# Shaping an antibody interface against LYR motif-containing protein 2

How can a binder cover greasy side chains when charged ones sit right beside them? That is the problem on this mostly helical face of LYR motif-containing protein 2 from Pyroglyphidae, where tryptophan and phenylalanine lie among glutamates. Burying the rings is generally favorable, while stripping water from an unpaired charge is costly.

Target sequence: MSRRRLQDNTLSLFHFIRRQRTLSLYRQFFRLIQKIDNKQQRMEIRNWIREEFYNMKHITDKELIDMNLTRGNNALKELENFLRQSHAFKD

Starting antibody Fv: VH: QVQLKESGPGLVAPSQSLSITCTVSGLSITHQIINWVRQPPGKGLEWLGMIILENMTAYNSTLKSRLSISKDNSKSQIFLKMNSLQTIDDARYYCVRLRLLTNYFDYWGQGTLVTVSA VL: QAVVTQESALTTSPGETVTLTCRSSTGAVTEEHYANWVQEKPDHLFTGLIGATSSRLPGVPARFSGSLIGDKAALTITGAQTEDEAIYFCALEQNFRSVFGGGTKLTVL

Folding the sequences together gives this model.
Amino acid sequence: MSRRRLQDNTLSLFHFIRRQRTLSLYRQFFRLIQKIDNKQQRMEIRNWIREEFYNMKHITDKELIDMNLTRGNNALKELENFLRQSHAFKD
Amino acid sequence: QVQLKESGPGLVAPSQSLSITCTVSGLSITHQIINWVRQPPGKGLEWLGMIILENMTAYNSTLKSRLSISKDNSKSQIFLKMNSLQTIDDARYYCVRLRLLTNYFDYWGQGTLVTVSA
Amino acid sequence: QAVVTQESALTTSPGETVTLTCRSSTGAVTEEHYANWVQEKPDHLFTGLIGATSSRLPGVPARFSGSLIGDKAALTITGAQTEDEAIYFCALEQNFRSVFGGGTKLTVL
């Protein structure tokens, strides 16, 4: 196997794994959003999170992608805390 | 291409209210985290507050009784209102975008100078 | 309310490595404080450098790096250049609330 073919396979595996982690994080945000009682607020937050993930798709640097996924997990916790303090969730 | 521009009154009498408008071009403000920050002459930066969506706000705890942040998505404008101004409120006032997932303060306005004259 | 403290001034020379620090009055700075670094140049020109402790913004030169050193956040400029002469602010965040430091004036001679 040529050096180029080995490098292509490694890069492909990297992007596959990060795509799976990104989808997992997106689903966690989506589940949080579904707990919100007000329909209009749910739609607005869903659209906001979708845009944030869209902007993240343009980042190709491996270290930056990993840092954004770590930040994303913490941002999920911060958003949940903010929504709970504002009494946004269904009883 | 994205630009934030603050506009305010320049000079304000003591005890009066301040209104500053941040006008955003090149980007829809509907899904942005916009912060207000000020810099008194010769001093560092002071965070005032932020707005996400229409009604998710947070304020600097020492100033929150005097602050109100709002926006009009159709005009691409974010508003800062501050009551009961005194000379300690002399500063250049900035609007700044923060990204949620990357945590960057990436777009800064040029700032607008506000002077409270005795 | 937390107080964020930075060196008031530092002097370096072209080609030298310099490190600016950012301390919190409430204790050690951790990655959960999401340290931000911002550069101010003359006529009130602000440019973001670092977010989330060590994430360089797109277009920021590689000589700028962010880290935690001991109980502080740090901005390191490896191979300082004359155009790096500026004021550098750090900010620490918790629950969407930010606190800025007083700024470090970096002189490059």

Numbering is sequential along each chain and follows no antibody scheme. All structures and binding outcomes here are computed, not measured. Each round compares a variant with the parent, the best design so far.

At the start, heavy-chain loops surround target Trp48 and reach Glu52 and Phe53, while the light chain meets target Asn74, Glu78 and Phe82.

## Round 1: heavy-chain p.Leu100Arg + p.Leu101Glu

With p.Leu100Arg + p.Leu101Glu in place, the binder is predicted to fall far short of the parent. In CDR-H3, Leu100 normally lies against target Trp48, Glu52 and Ala75, and Leu101 against target Glu52, Phe53 and Met56. The variant has no reliable placement. Burying charges in this largely greasy patch is a plausible cause, though the swaps cannot be separated. The parent stays.

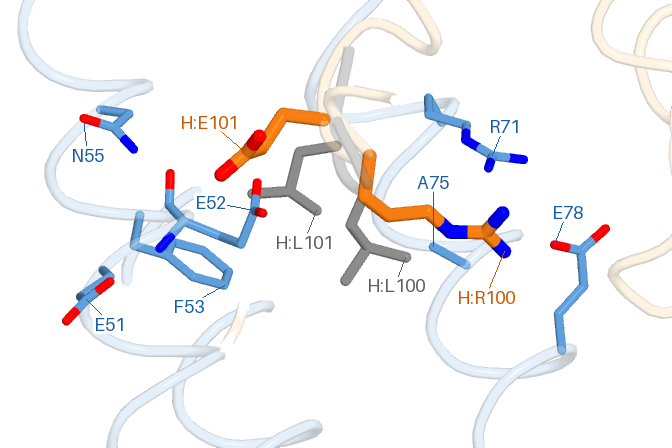
Heavy-chain p.Leu100Arg + p.Leu101Glu overlaid on the parent's pose near target Glu52 and Phe53, with old side chains gray, new ones orange and target residues blue. Only one of the repeated predictions is pictured each time, with dashes for its possible hydrogen bonds; the text counts only contacts that most of the models share.

## Round 2: heavy-chain p.Leu101Arg + light-chain p.Ser55Phe

Carrying p.Leu101Arg + p.Ser55Phe, the binder is expected to bind far less readily. Again no dependable pose emerges, and both swaps are dropped. Light-chain Ser55 only grazes target Leu64 and Met67 in the parent. Either charge at heavy-chain 101 now accompanies a large loss, suggesting a need for hydrocarbon, although the added phenylalanine could also interfere.

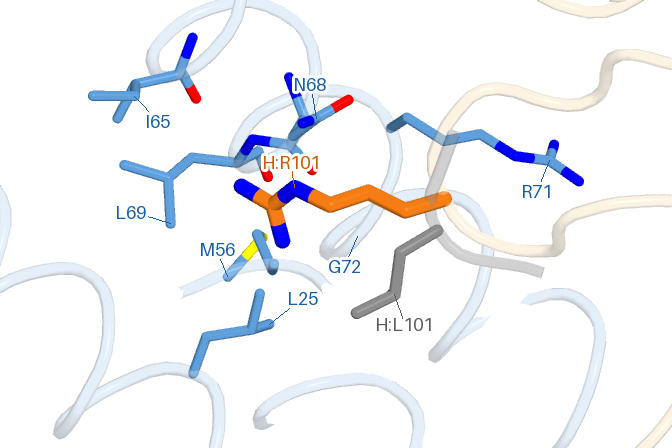
Heavy-chain p.Leu101Arg overlaid on the parent's pose, with target Met56, Asn68 and Arg71.

## Round 3: light-chain p.Tyr34Phe

The p.Tyr34Phe swap makes a tighter predicted binder and enters the parent. The CDR-L1 ring keeps its contacts with target Asn74 and Glu78 and adds Ala75. Light-chain Ser54 and the backbone of light-chain Ala52 also gain hydrogen bonds to target Arg71. Removing a hydroxyl with no evident partner may let the ring sit more snugly.

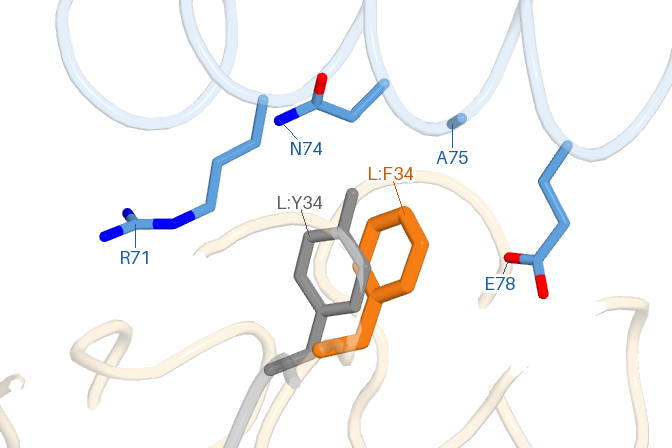
Light-chain p.Tyr34Phe beside target Asn74, Ala75 and Glu78.

## Round 4: heavy-chain p.His31Tyr

With p.His31Tyr in place, the binder is predicted to outbind the parent, so the swap is kept. Both residues at this CDR-H1 position rest against target Asn47, Trp48 and Glu51, but the hydrogen bond moves from Glu51 to Asn47. Tyrosine may suit this mixed surface by offering a broader ring with a polar tip.

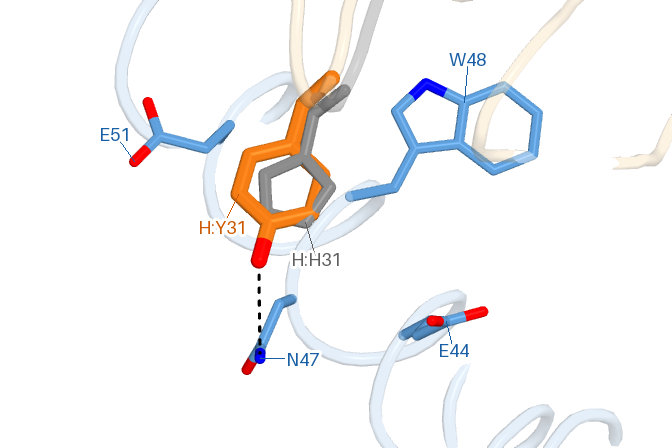
Heavy-chain p.His31Tyr with target Asn47, Trp48 and Glu51.

## Round 5: light-chain p.Phe34Met

With p.Phe34Met, the modelled binder engages the target about as before. Methionine retains contact with target Asn74 but loses Glu78. Since it matches phenylalanine, which beats tyrosine, nonpolar character seems to matter more here than a ring. The parent keeps Phe34.

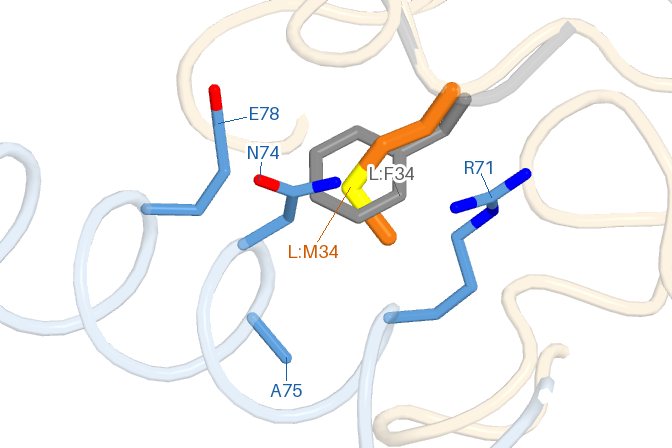
Light-chain p.Phe34Met near target Asn74 and Glu78.

## Round 6: light-chain p.Asn95Tyr

The p.Asn95Tyr swap makes a looser predicted binder and is discarded. This CDR-L3 position keeps its backbone hydrogen bond to target Glu78, but trades a hydrogen bond with target Gln85 for packing against Asn81 and Gln85. The extra surface apparently does not repay the lost polar pairing.

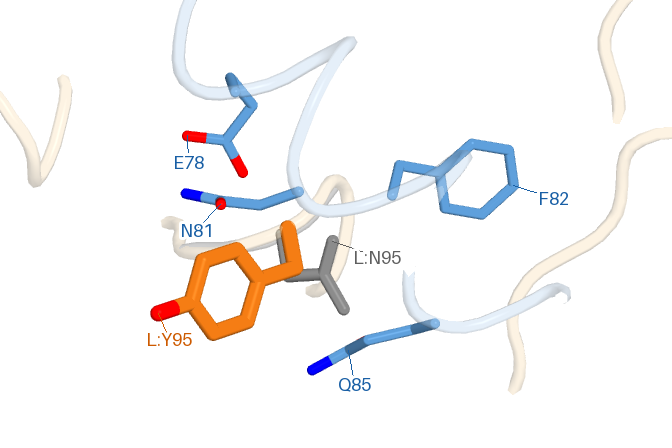
Light-chain p.Asn95Tyr beside target Glu78, Asn81 and Gln85.

## Round 7: heavy-chain p.Ile52Val + light-chain p.Ser55Asn

With p.Ile52Val + p.Ser55Asn in place, the binder is predicted to outperform the parent, and both carry forward. In CDR-L2, serine's glancing contacts give way to an asparagine that lies along target Arg71 and hydrogen-bonds to it. In CDR-H2, the smaller valine still touches target Trp48, while heavy-chain Met56 moves from target Ile45 to Trp48. Either the polar pairing or the repacking could explain the gain.

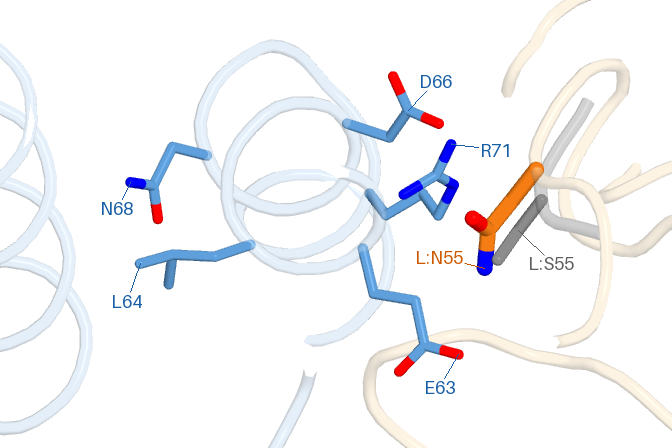
Light-chain p.Ser55Asn with target Asn68 and Arg71.

## Round 8: heavy-chain p.Asn55Pro

Carrying p.Asn55Pro, the binder is expected to bind less readily, so the parent stands. The CDR-H2 asparagine has no lasting target contact, and proline only brushes target Gln41 and Phe82. Local contacts do not explain the loss; proline's rigid backbone may distort the loop.

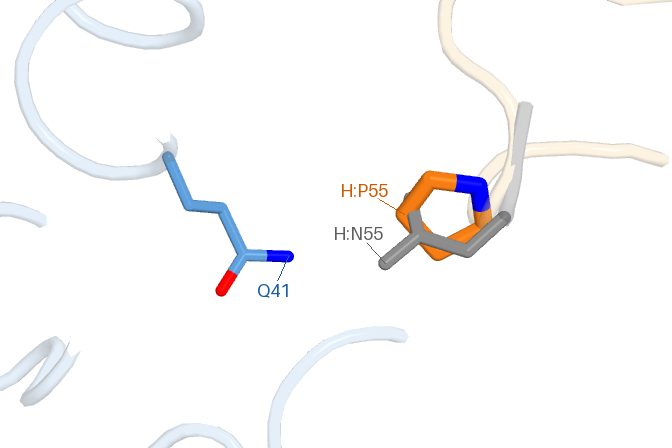
Heavy-chain p.Asn55Pro near target Gln41, with the parent overlaid on the new pose.

## Round 9: light-chain p.Pro58Gln + p.Asn95Gly

Together, p.Pro58Gln + p.Asn95Gly make a looser predicted binder, and neither is kept. Position 58 loses only a faint contact with target Glu63. Glycine at 95 gives up much more: hydrogen bonds to target Glu78, Gln85 and the Phe82 backbone, plus packing against Phe82. Given round 6, losing asparagine is the likelier cause, though this pair does not isolate it.

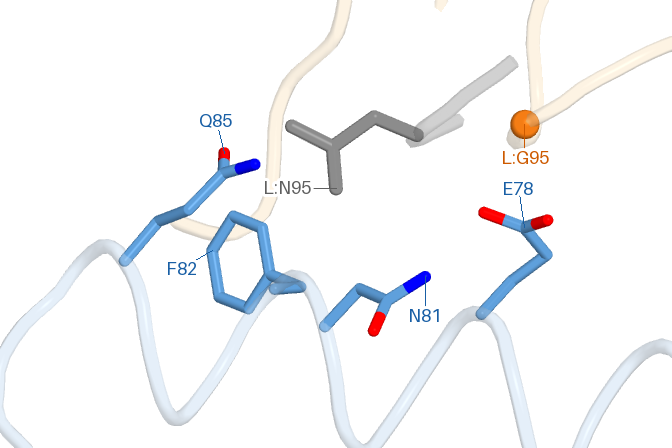
Light-chain p.Asn95Gly with target Glu78, Phe82 and Gln85.

## Round 10: heavy-chain p.Met56Asn + light-chain p.Phe96Tyr

With p.Met56Asn + p.Phe96Tyr in place, the binder is predicted to underperform the parent badly. No trustworthy pose forms, and the pair is dropped. In the parent, both positions contact target Trp48 and Phe82, and light-chain Phe96 also reaches target Glu78 and Leu79. Each swap brings a polar group into this hydrophobic cluster, so either could disrupt it.

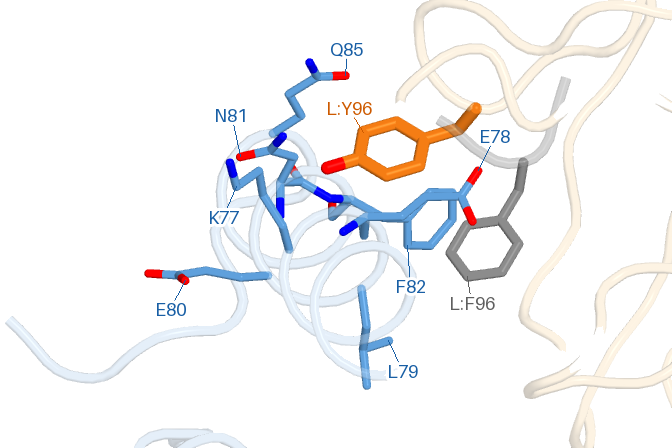
Light-chain p.Phe96Tyr overlaid on the parent's pose, near target Glu78, Leu79 and Phe82.

## Round 11: heavy-chain p.Ile33Met

With p.Ile33Met, the binder is expected to bind much as before. Both side chains lean on target Trp48, which seems to accept branched or straight nonpolar cover here. A new backbone hydrogen bond from heavy-chain Leu100 to target Glu52 brings no clear benefit. Isoleucine stays.

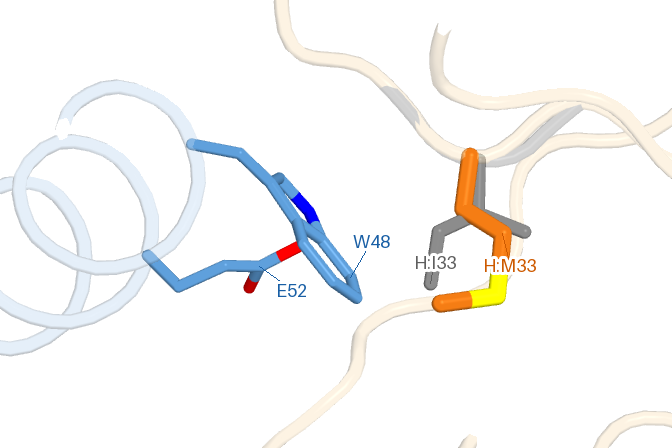
Heavy-chain p.Ile33Met beside target Trp48 and Glu52.

## Round 12: heavy-chain p.Met56Leu + p.Leu100Phe

The pair p.Met56Leu + p.Leu100Phe leaves predicted binding neither tighter nor looser and is not adopted. Leu56 holds target Trp48 and Phe82 and adds Ile45. Phe100 extends beyond target Trp48 and Glu52 to Phe29, Ile49 and Ala75. Meanwhile, heavy-chain Tyr31 loses its hydrogen bond to target Asn47, which may offset the wider coverage.

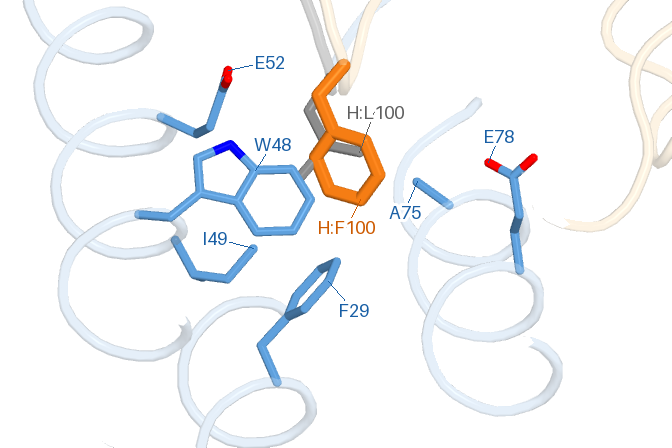
Heavy-chain p.Leu100Phe among target Phe29, Trp48, Ile49 and Ala75.

## Round 13: heavy-chain p.Asn55Tyr

With p.Asn55Tyr in place, the binder is predicted to match the parent, which is retained. Unlike asparagine, tyrosine reaches target Gln41 and hydrogen-bonds to Glu44. However, the pose shifts, breaking the salt bridge between light-chain Glu32 and target Lys77 and parting heavy-chain Leu101 from target Phe29. Gains and losses appear to cancel.

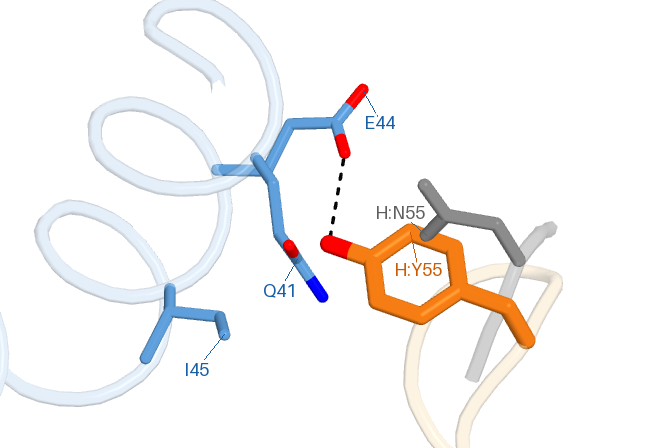
Heavy-chain p.Asn55Tyr with target Gln41, Glu44 and Ile45.

## Round 14: heavy-chain p.Tyr31Phe

Carrying p.Tyr31Phe, the binder is expected to bind less readily, so tyrosine stays. Without the hydroxyl, the hydrogen bond to target Asn47 disappears and the pose moves. The ring keeps target Trp48 but leaves Asn47 and Glu51 for Glu44 and Ile45. Histidine and tyrosine both hydrogen-bond here, suggesting that a polar group helps position the ring.

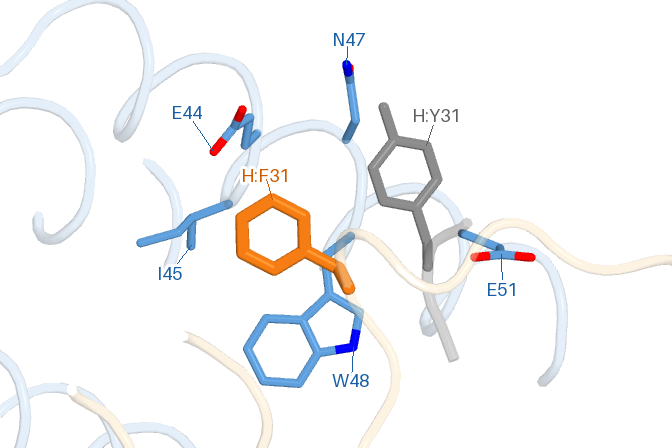
Heavy-chain p.Tyr31Phe near target Glu44, Asn47 and Trp48.

## Round 15: heavy-chain p.Met56Leu + p.Tyr104Glu

The pair p.Met56Leu + p.Tyr104Glu leaves modelled affinity about level with the parent and is set aside. Leucine preserves methionine's contacts with target Trp48 and Phe82. In CDR-H3, Tyr104 only skims target Glu63, and glutamate makes no persistent contact. The charge is probably tolerated because it stays outside the packed interface.

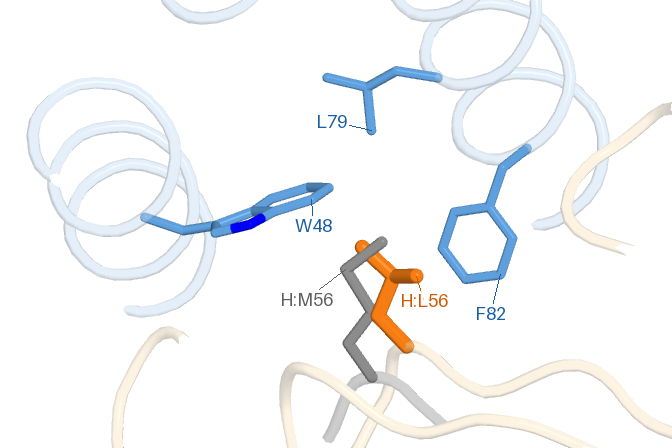
Heavy-chain p.Met56Leu with target Trp48, Leu79 and Phe82.

## The resulting design

The best design comes from round 7 and combines heavy-chain p.His31Tyr + p.Ile52Val with light-chain p.Tyr34Phe + p.Ser55Asn. It is predicted to bind far better than the start, with moderate confidence in the modelled interface.

Final sequence: VH: QVQLKESGPGLVAPSQSLSITCTVSGLSITYQIINWVRQPPGKGLEWLGMIVLENMTAYNSTLKSRLSISKDNSKSQIFLKMNSLQTIDDARYYCVRLRLLTNYFDYWGQGTLVTVSA VL: QAVVTQESALTTSPGETVTLTCRSSTGAVTEEHFANWVQEKPDHLFTGLIGATSNRLPGVPARFSGSLIGDKAALTITGAQTEDEAIYFCALEQNFRSVFGGGTKLTVL

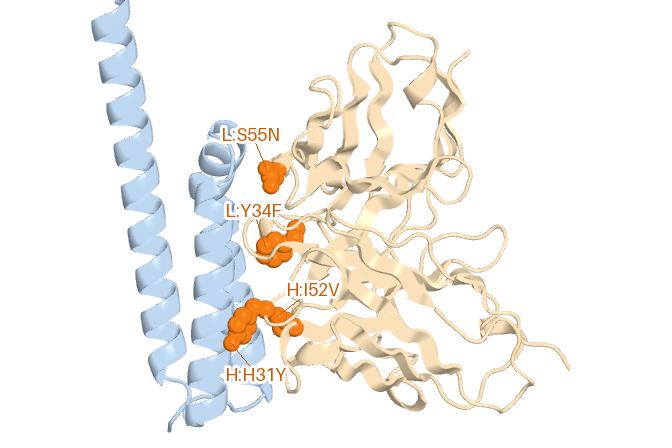
The final complex, with the target pale blue, the binder pale orange and side chains that differ from the start as orange spheres.

## What this target wants

The predictions favor a nonpolar center. Heavy-chain 33, 52, 56 and 100 and light-chain Phe96 enclose target Trp48, with heavy-chain 56 and light-chain 96 also covering target Phe82. Heavy-chain Leu101 meets target Phe29 and Phe53. Several hydrophobic replacements are tolerated at heavy-chain 33, 56 and 100, but extra bulk brings no clear gain. Light-chain 34 favors phenylalanine or methionine beside target Asn74.

Around that center, the models favor polar groups with partners: heavy-chain Tyr31 with target Asn47, light-chain Asn95 with target Gln85 and the Phe82 backbone, and possibly light-chain Asn55 with target Arg71.

They argue against replacing light-chain Asn95, removing the heavy-chain Tyr31 hydroxyl or placing proline at heavy-chain 55. The largest predicted losses, all from paired swaps, caution against charges at heavy-chain 100 and 101 and added polarity at heavy-chain 56 and light-chain 96.